# Antibody mutations against a GTP-binding protein

The target was a GTP-binding protein from Pseudomonadota.

Target sequence: MPIEKHDLIHECPESKDTIHKLKMSDQHFAKLFEEYHNLQHEVHRIETEVETTSDEYLETQKKKRLSLKDQLSAIIKDYEASITS

Starting antibody Fv, numbered sequentially along each chain: VH: QVQLQESGPGLVKPSETLSLTCTVSGYSISSDNYWGWIRQPPGKGLEWIGSIDASGSTDYNPSLKTRVTISVDTSKNQFSLKLSSVTAADTAVYYCARIIVPDIFDVDGEFSANIIWGQGTMVTVSS VL: QSALTQPPSASGSPGQSVTISCTGTSSDVGRYFSVSWYQQHPGKAPKLMIYENSKRISGVPDRFSGSKSGNTASLTVSGLQAEDEADYYCSSADSNNNPVFGGGTKLTVL

Here is the predicted structure of the unmutated complex.
């Protein structure tokens, strides 16, 4: 079976509320989110404008973005688990 | 410099299957973006048909989904469209496209979904 | 068919400014609303001009400008020239990140 299209980009609205809460209440999350946000701007611009940036550079930035996404997702999942107790 | 080029028959008979291939150059389809098909009937607007990612996961326009199959061949750097049971209403210019989408962490709606278009190919459905 | 509403036509004389609007028709579009603008000359594929409401693609003249206020995005073409005569489409994403298009605006240069 193919992987669900929506694993990361179609997560439910509850995750969005959690992101907003964590940005306001958790300094570590807020810092990671800002780093992710800056990388997302750069990668999105490079891909949208079809820039001649080296493939190596773009792949490096995408790997950094994925690492930050994984860290953010882990914090979100831990938070959501904590509020069901 | 990403380039997308459509290929396939320009004339299809009613009730048959429209089949198109998009060849992508200058970028690997196996990356984390989406690949899609958009059509434009003569003198009319743009209609999204469907999208596929490198893993083969698809999403289709609900008005077409019973007739649409999109597939990807990462080894050839190609993706394809099949639209079954065509009628004159399916006459259009068909574009393949790279679709660069925001992700879930764009909670404030800051990033747009941006499209890099192919050249377009006219497909006429006629007896 | 479209969650984005554009006027079907707009016109101006050379040197004038013309503004084309793009209004979201649902609260979901308004909440997640970030707009791209495409220019399409007859017989050609659409070409991305502006993304993220106001960012011009490299090589697009600065007489093309975009903005957003509330649920409405705007494309303004100042110093109108004959080659600006084209169809203009706004686009956004739905809740599944699939593209949504406005109905298009035919810009005529008088």
């Amino acid at each position: 079976m193919p992987i669900e299209k929506h694993d990361l980009i179609h997560e439910c609205p509850e995750s969005k509320d959690t992101i907003h809460k964590l940005k306001m209440s958790d300094q570590h999350f807020a810092k990671l989110f800002e780093e992710y946000h800056n990388l997302q701007h750069e990668v999105h611009r490079i891909e949208t404008e079809v820039e001649t940036t080296s493939d190596e550079y773009l792949e490096t930035q995408k790997k950094k973005r994925l690492s930050l996404k994984d860290q953010l997702s882990a914090i979100i999942k831990d938070y959501e688990a904590s509020i069901t107790s | 410099q990403v380039q997308l080029q459509e290929s396939g028959p320009g004339l299809v008979k009613p009730s048959e299957t429209l089949s198109l291939t998009c060849t992508v150059s200058g970028y690997s389809i196996s990356s984390d973006n989406y690949w899609g098909w958009i059509r434009q009937p003569p003198g009319k607007g743009l209609e999204w048909i469907g999208s596929i990612d490198a893993s083969g996961s698809t999403d289709y326009n609900p008005s077409l989904k019973t007739r649409v199959t999109i597939s990807v061949d990462t080894s050839k750097n190609q993706f394809s469209l099949k639209l079954s049971s065509v009628t004159a209403a399916d006459t259009a210019v068909y574009y393949c496209a790279r679709i660069i989408v925001p992700d879930i962490f764009d909670v404030d709606g800051e990033f747009s979904a941006n499209i890099i278009w192919g050249q377009g190919t006219m497909v006429t459905v006629s007896s | 068919q479209s969650a984005l509403t554009q006027p079907p036509s707009a016109s101006g004389s050379p040197g004038q400014s013309v503004t084309i609007s793009c209004t979201g028709t649902s609260s979901d579009v308004g909440r997640y609303f970030s707009v791209s603008w495409y220019q399409q000359h007859p017989g050609k594929a659409p070409k991305l001009m502006i993304y993220e409401n106001s960012k011009r693609i490299s090589g697009v003249p600065d007489r093309f400008s975009g903005s957003k206020s509330g649920n409405t995005a705007s494309l303004t073409v100042s110093g109108l020239q004959a080659e600006d005569e084209a169809d203009y489409y706004c686009s956004s994403a739905d809740s599944n990140n699939n593209p949504v298009f406005g109905g298009g605006t035919k810009l005529t240069v008088l």

Nothing here was measured, and both the structures and the effects of mutations are computer predictions.

## CDR-H3 and the target's N-terminal region

Trial 1 combined VH Ile104Pro + VH Asn114Ile + VL Asn98Arg, and predicted affinity decreased sharply from the baseline, the best design so far. In that starting design, VH Ile104 lay against target Leu8 and Glu11, VH Asn114 hydrogen-bonded to target His44 and Thr48, and VL Asn98 to target Lys5. The variant could not be placed reliably on the target. Proline restricts a loop, isoleucine has no polar side-chain atoms, and arginine could repel a lysine, so any of the three might have been responsible. None was kept.

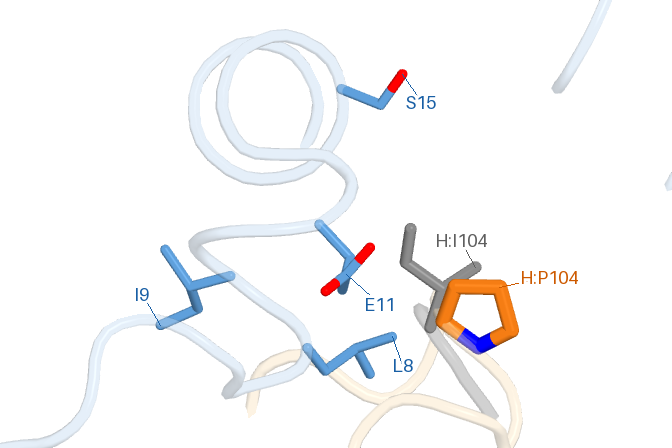
VH Ile104Pro near target Leu8, Ile9 and Glu11, with the old side chain in gray, the new one in orange and target residues in blue. The close-ups each come from a single predicted structure, whose polar contacts are dashed; the text follows the consensus of the predictions, so the two can differ.

In trial 2, VH Tyr34Asp + VL Tyr32Asn + VL Asn97Tyr ranked higher. In CDR-H1, VH Tyr34 had rested on target Lys5 and Ile9, whereas the aspartate formed a salt bridge with Lys5. In CDR-L3, VL Tyr97 reached target Asp7 and Ile9, where the smaller asparagine had made no lasting contact. VL position 32 had no stable partner before or after. Charge pairing and added packing were both plausible contributors, and all three mutations entered the baseline together.

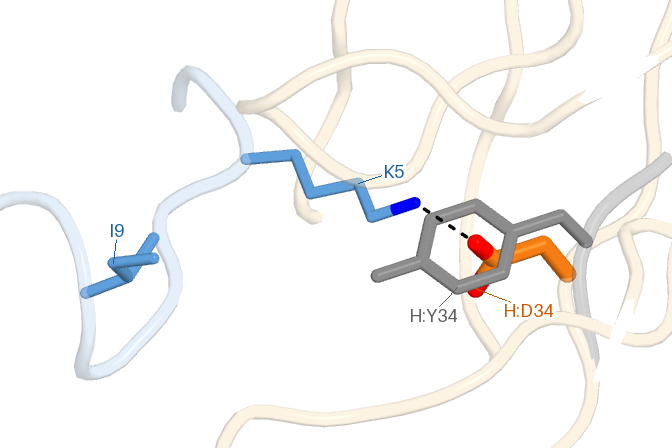
VH Tyr34Asp beside target Lys5 and Ile9.

## Around target Glu47 and Thr48

VH Asn114Arg, in trial 3, was predicted to be neutral. The asparagine in CDR-H3 had hydrogen-bonded to target Thr48; the longer arginine lay against His44 and Thr48 without that bond. Nearby, VH Arg98 lost its salt bridge to target Glu47, while VH Phe111 regained contact with target His37. The gains and losses may have cancelled, and the baseline kept its asparagine.

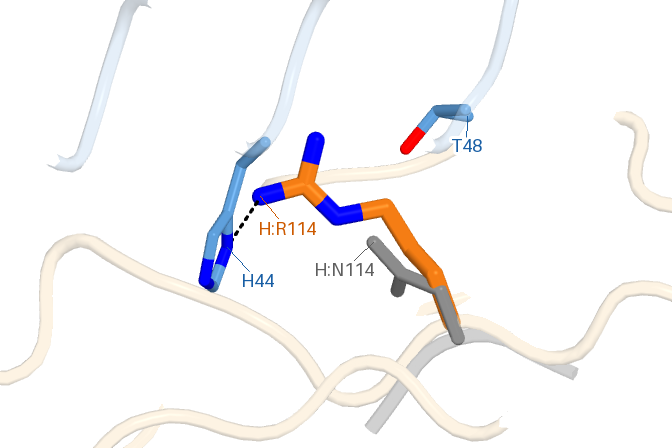
VH Asn114Arg with target His44 and Thr48.

Trial 4 introduced VH Arg98Lys, and computed binding went up. At the base of CDR-H3, the arginine had formed a salt bridge with target Glu47 but also sat close to the positive charge of target Lys62. Lysine preserved the bridge, added a hydrogen bond to the Glu47 backbone and no longer crowded Lys62. Its smaller charged group probably fitted this spot better. Elsewhere, VH Val2 gained a backbone hydrogen bond to target Glu49 and VH Asp103 bonded to target Gln40, although VL Tyr51 lost its bond to Glu49. This design became the baseline.

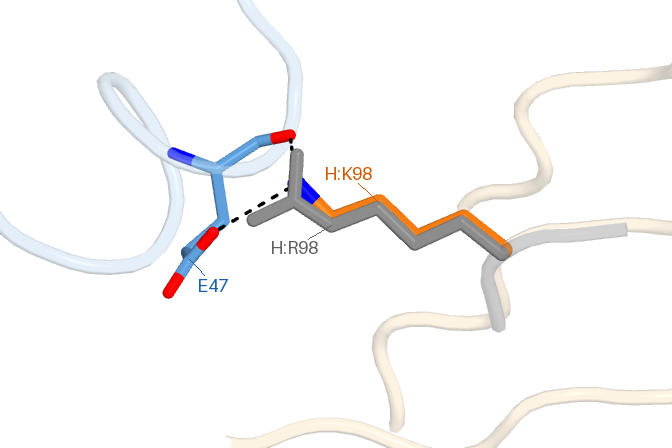
VH Arg98Lys next to target Glu47.

## CDR-H3 packing and the VL loops

With VH Val107Pro in trial 5, the predicted effect was strongly negative. The valine in CDR-H3 had nestled against target Lys16, Ile19 and His20. Proline kept Ile19 and reached Phe33, but gave up the other two. Although both side chains are small and nonpolar, proline's ring constrains the backbone and may have bent the loop away from its earlier fit. Valine stayed.

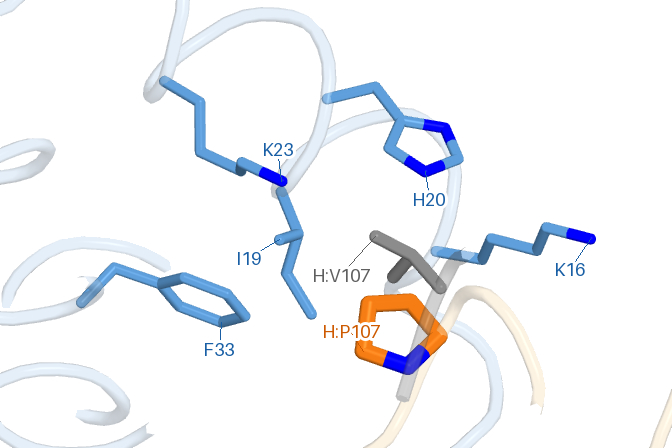
VH Val107Pro among target Lys16, Ile19, His20, Lys23 and Phe33.

Trial 6 tested VL Tyr97Asn, restoring the starting residue, and it ranked lower. In the baseline the tyrosine only grazed target Lys5 and Lys16, and asparagine made no persistent contact at all. The hydrogen bond from VH Asp103 to target Gln40 also disappeared. This isolated reversal showed that tyrosine helped in the current design, though its sparse contacts did little to explain why. It was retained.

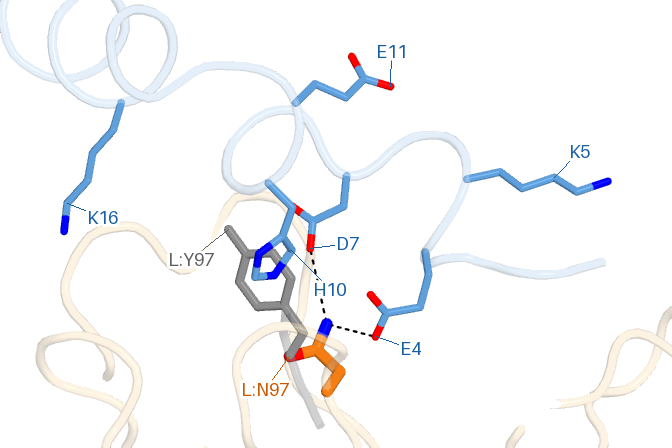
VL Tyr97Asn with target residues including Lys5, Asp7 and Lys16.

Predicted affinity was essentially unchanged by VL Ile57Leu in trial 7. The isoleucine in CDR-L2 had brushed target Thr48 and Val50, and leucine settled more firmly against Val50. This edge of the interface seemed to accept either nonpolar shape, and the mutation was not adopted.

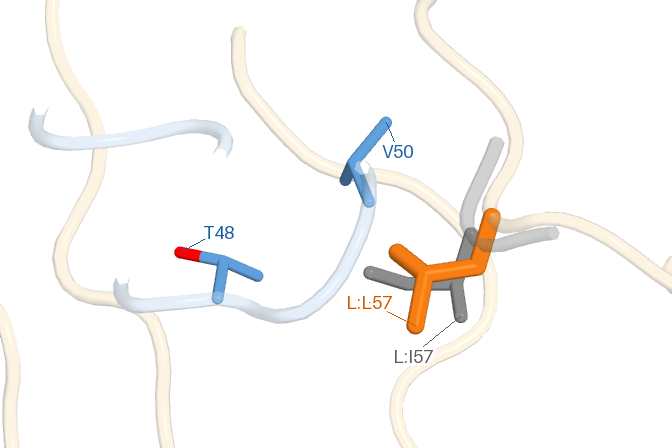
VL Ile57Leu beside target Thr48 and Val50.

In trial 8, VH Ile100Leu ranked level with the baseline. Both side chains lay against target His44 and Glu47 from the same CDR-H3 position. Moving the branch point preserved size and hydrophobicity, which was apparently enough for this surface. Isoleucine remained.

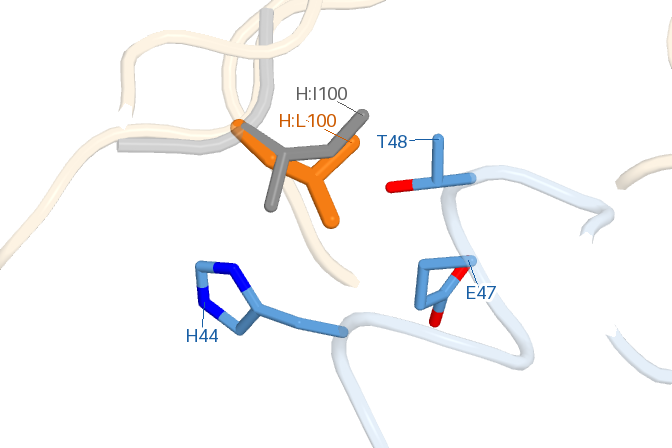
VH Ile100Leu with target His44, Glu47 and Thr48.

Trial 9 made VL Phe33Asp, and computed binding went down. Neither residue at this CDR-L1 position touched the target consistently, so direct contacts did not explain the result. VL Arg31 did end up near the like charge of target Lys16, and replacing an aromatic ring with a carboxylate may have rearranged the loop. The mutation was dropped.

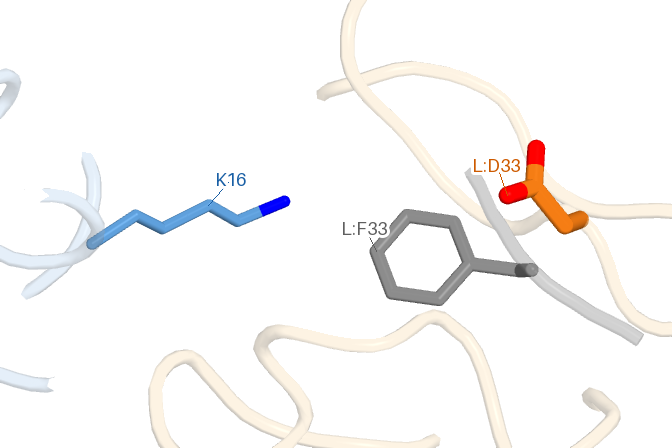
VL Phe33Asp and target Lys16.

## CDR-H1, CDR-H3 and CDR-L3

The trial 10 combination, VH Tyr27Leu + VH Asp103Glu + VH Ile116Thr, was predicted to be strongly deleterious. In CDR-H1, VH Tyr27 had hydrogen-bonded to target Glu47 and Lys62, which a leucine side chain cannot do. VH Ile116 had covered target Thr48 and Glu49. Neither replacement held a contact. Glutamate at VH 103 exchanged the aspartate's bonds to target Tyr36 and Gln40 for a Lys69 salt bridge, a backbone bond to Gln40 and packing on Tyr36 and Arg65. The antibody shifted, and VH Asn33 and VH Lys98 lost hydrogen bonds to Glu47. Disruption around that glutamate was a plausible cause, but no single mutation could be blamed, and the set was discarded.

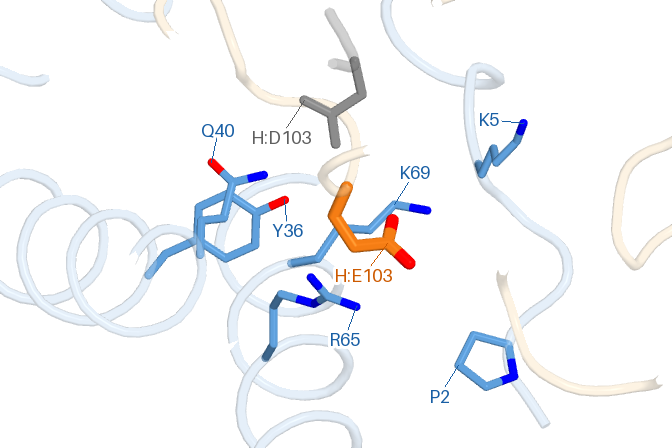
VH Asp103Glu near target Tyr36, Gln40, Arg65 and Lys69, with the old binder superimposed on the new pose.

For VH Ile104His + VH Phe105Trp + VL Tyr97Lys, in trial 11, predicted affinity decreased steeply. VH Phe105 had occupied a largely hydrophobic pocket formed by target Ile19, Phe33, Tyr36, Lys69, Leu72 and Ile76. Tryptophan kept most of these partners but traded Phe33 for Ser73. Histidine at VH 104 leaned on target Ile9, replacing the isoleucine's faint contacts, and VL Lys97 found no steady partner. The larger ring may have contributed to an accompanying shift in pose, though its effect was not isolated. The baseline stood.

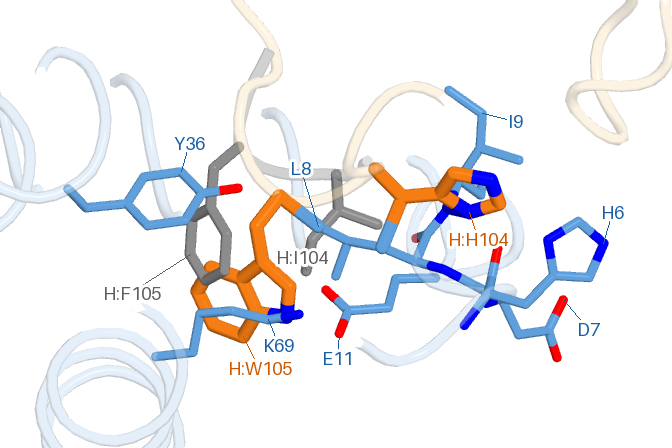
VH Phe105Trp and VH Ile104His with target residues including Ile9, Tyr36 and Lys69.

Trial 12 changed only VH Ile104Val, and the variant ranked far lower. Isoleucine had just skimmed target Cys12, Lys16 and Ile19, while valine skimmed a different set, Ile9, Tyr36 and Gln40. The neighboring VH Asp103 lost its bond to target Gln40. Such light contacts hardly accounted for so large an effect from one methylene group. The isoleucine, which was kept, may have helped shape the loop beside VH Phe105.

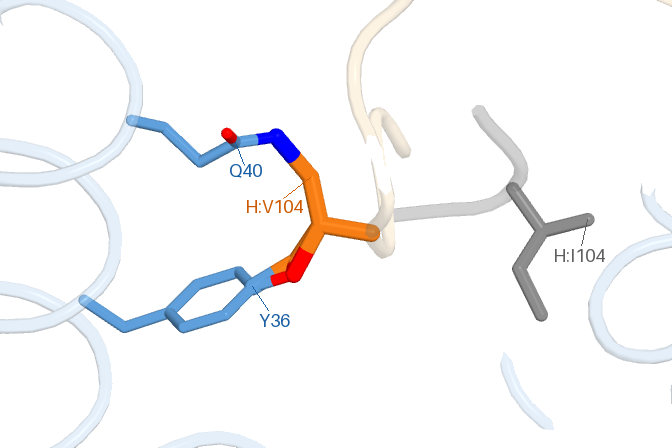
VH Ile104Val near target Tyr36 and Gln40, with the old binder overlaid on the new pose.

In trial 13, VH Tyr27Arg + VH Pro102Trp + VL Tyr97Arg had a large negative predicted effect. No dependable pose emerged, so new contacts could not be read. The mutations removed the tyrosine bonded to target Glu47 and Lys62, replaced a compact proline near target His44 with a bulky ring, and put a positive charge where VL Tyr97 had approached target Lys5 and Lys16. Crowding and repulsion were both possible, and nothing was carried forward.

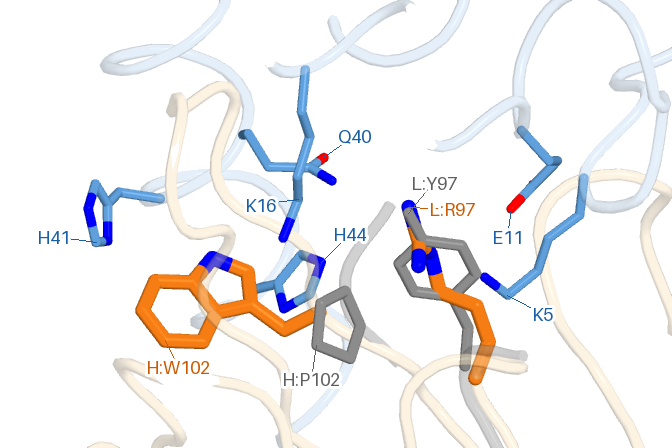
VL Tyr97Arg and VH Pro102Trp with target Lys5, Lys16, Gln40, His41 and His44, the variant being superimposed on the earlier design's pose.

Computed binding held steady with VH Asp32Met in trial 14. The CDR-H1 aspartate had formed a salt bridge with target Arg65 while sitting uncomfortably near the negative Glu47. Methionine removed both interactions, touched target Leu66 and made a backbone hydrogen bond to Lys62. Relieved repulsion and new packing may have paid for the lost bridge. The baseline kept aspartate.

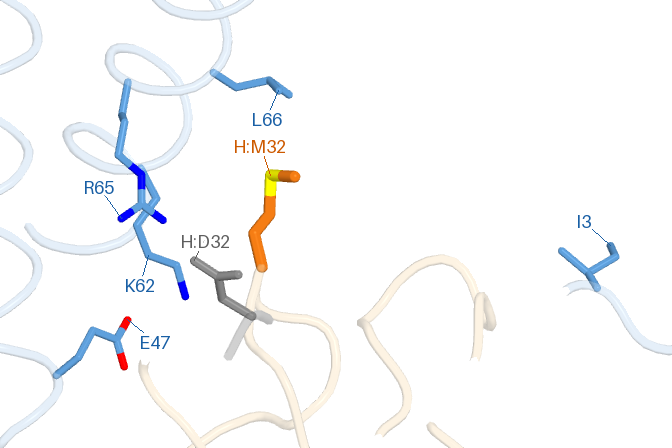
VH Asp32Met among target Glu47, Lys62, Arg65 and Leu66.

VL Tyr97Leu was predicted to be deleterious in trial 15. Leucine packed against target His6 and Ile9, more definite contact than the tyrosine's glancing approach to Lys5 and Lys16, while VH Lys98 lost its packing on target Glu47. Since both a polar and an aliphatic replacement had fallen short, the aromatic side chain may have mattered in a way the contacts did not reveal. Tyrosine stayed.

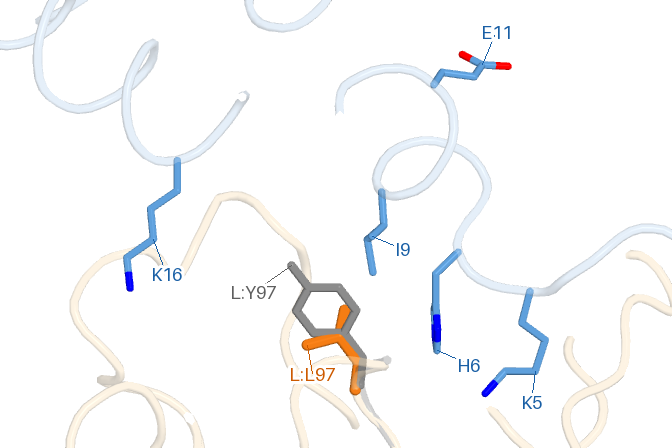
VL Tyr97Leu with target Lys5, His6, Ile9 and Lys16.

## The target face from His37 to Lys62

Trial 16 brought together VH Ser31Asn + VH Asp59Leu + VH Pro102Leu, and computed binding went down markedly. VH position 31 remained on the fringe of target Glu59 and Lys62, and VH Leu59 only brushed target Lys5, where the aspartate had no stable contact. VH Leu102 pressed against target Gln40, His41 and His44, whereas proline had scarcely reached His44. However, the pose moved and VH Lys98 lost its salt bridge to target Glu47. Losing the proline might have reshaped CDR-H3, but the mutations were not separated, and all were set aside.

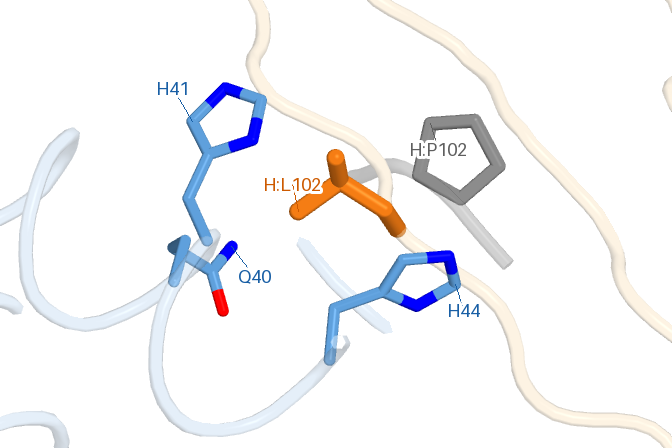
VH Pro102Leu beside target Gln40, His41 and His44.

In trial 17, VH Ser31Gln + VH Asp34Arg + VH Glu110His ranked well below the baseline. Glutamine, like serine, made only passing contact near target Lys62. Arginine at VH 34 lost the aspartate's contact with target Lys5, as might be expected of two positive charges. Histidine at VH 110 still touched target His37 but lacked the glutamate's hydrogen bonds to His37 and His41. Removing either acid could have been costly, and the baseline was unchanged.

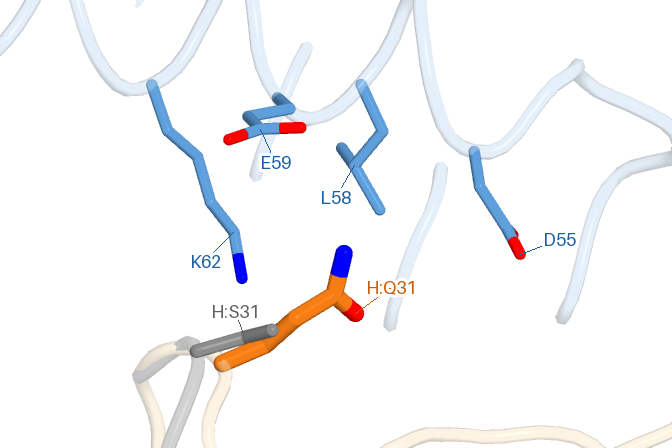
VH Ser31Gln near target Leu58, Glu59 and Lys62.

With VH Phe111Tyr in trial 18, predicted affinity decreased. The CDR-H3 phenylalanine had lain across target Gln40, His41 and His44, but tyrosine made no sustained contact. The antibody shifted, and VH Lys98 lost its bond to the target Glu47 backbone. The added hydroxyl perhaps had no room or suitable partner at that site, and phenylalanine was retained.

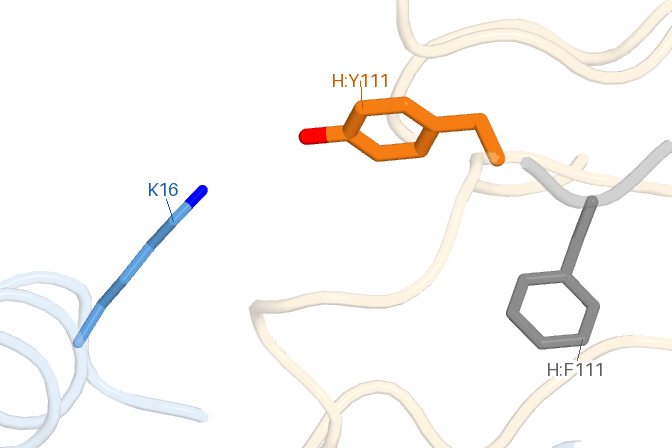
VH Phe111Tyr and target Lys16, with the old binder superimposed on the new pose.

## The interface as a whole

The best design came from trial 4 and carried VH Tyr34Asp + VH Arg98Lys + VL Tyr32Asn + VL Asn97Tyr. It ranked far higher than the start, and its interface was predicted with confidence.

Final sequence: VH: QVQLQESGPGLVKPSETLSLTCTVSGYSISSDNDWGWIRQPPGKGLEWIGSIDASGSTDYNPSLKTRVTISVDTSKNQFSLKLSSVTAADTAVYYCAKIIVPDIFDVDGEFSANIIWGQGTMVTVSS VL: QSALTQPPSASGSPGQSVTISCTGTSSDVGRNFSVSWYQQHPGKAPKLMIYENSKRISGVPDRFSGSKSGNTASLTVSGLQAEDEADYYCSSADSNYNPVFGGGTKLTVL

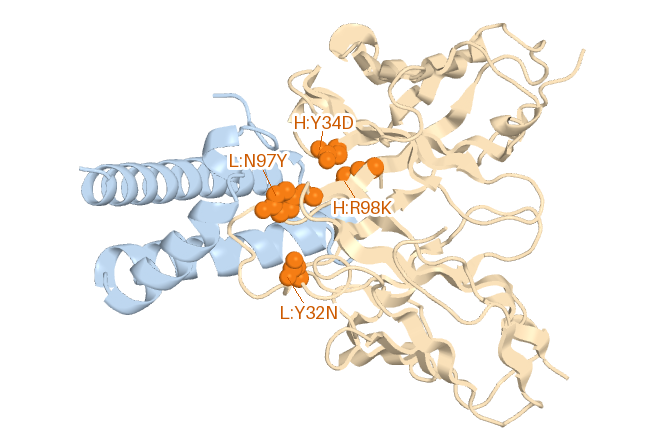
The final complex, with the target in pale blue, the binder in pale orange and side chains that differ from the start as orange spheres.

The predictions favored an interface carried mainly by CDR-H3. VH Phe105 filled the target's hydrophobic pocket, although it was never varied alone, and single mutations supported isoleucine at VH 104, valine at VH 107 and phenylalanine at VH 111. Around target Glu47, lysine was preferred to arginine at VH 98, accompanied by hydrogen bonds from VH Tyr27 and VH Asn33. The favored design also placed acids at VH 34 near target Lys5, at VH 103 near Tyr36 and Gln40, and at VH 110 near His37 and His41, though these were only changed in combinations.

Aromatic residues were preferred at VL 33 and VL 97 despite little direct contact, while VH 32, VH 100, VH 114 and VL 57 each tolerated the substitution tried. The predictions argued against proline at VH 107, against even small changes at VH 104 and VH 111, and against adding local contacts at the expense of the network around target Glu47.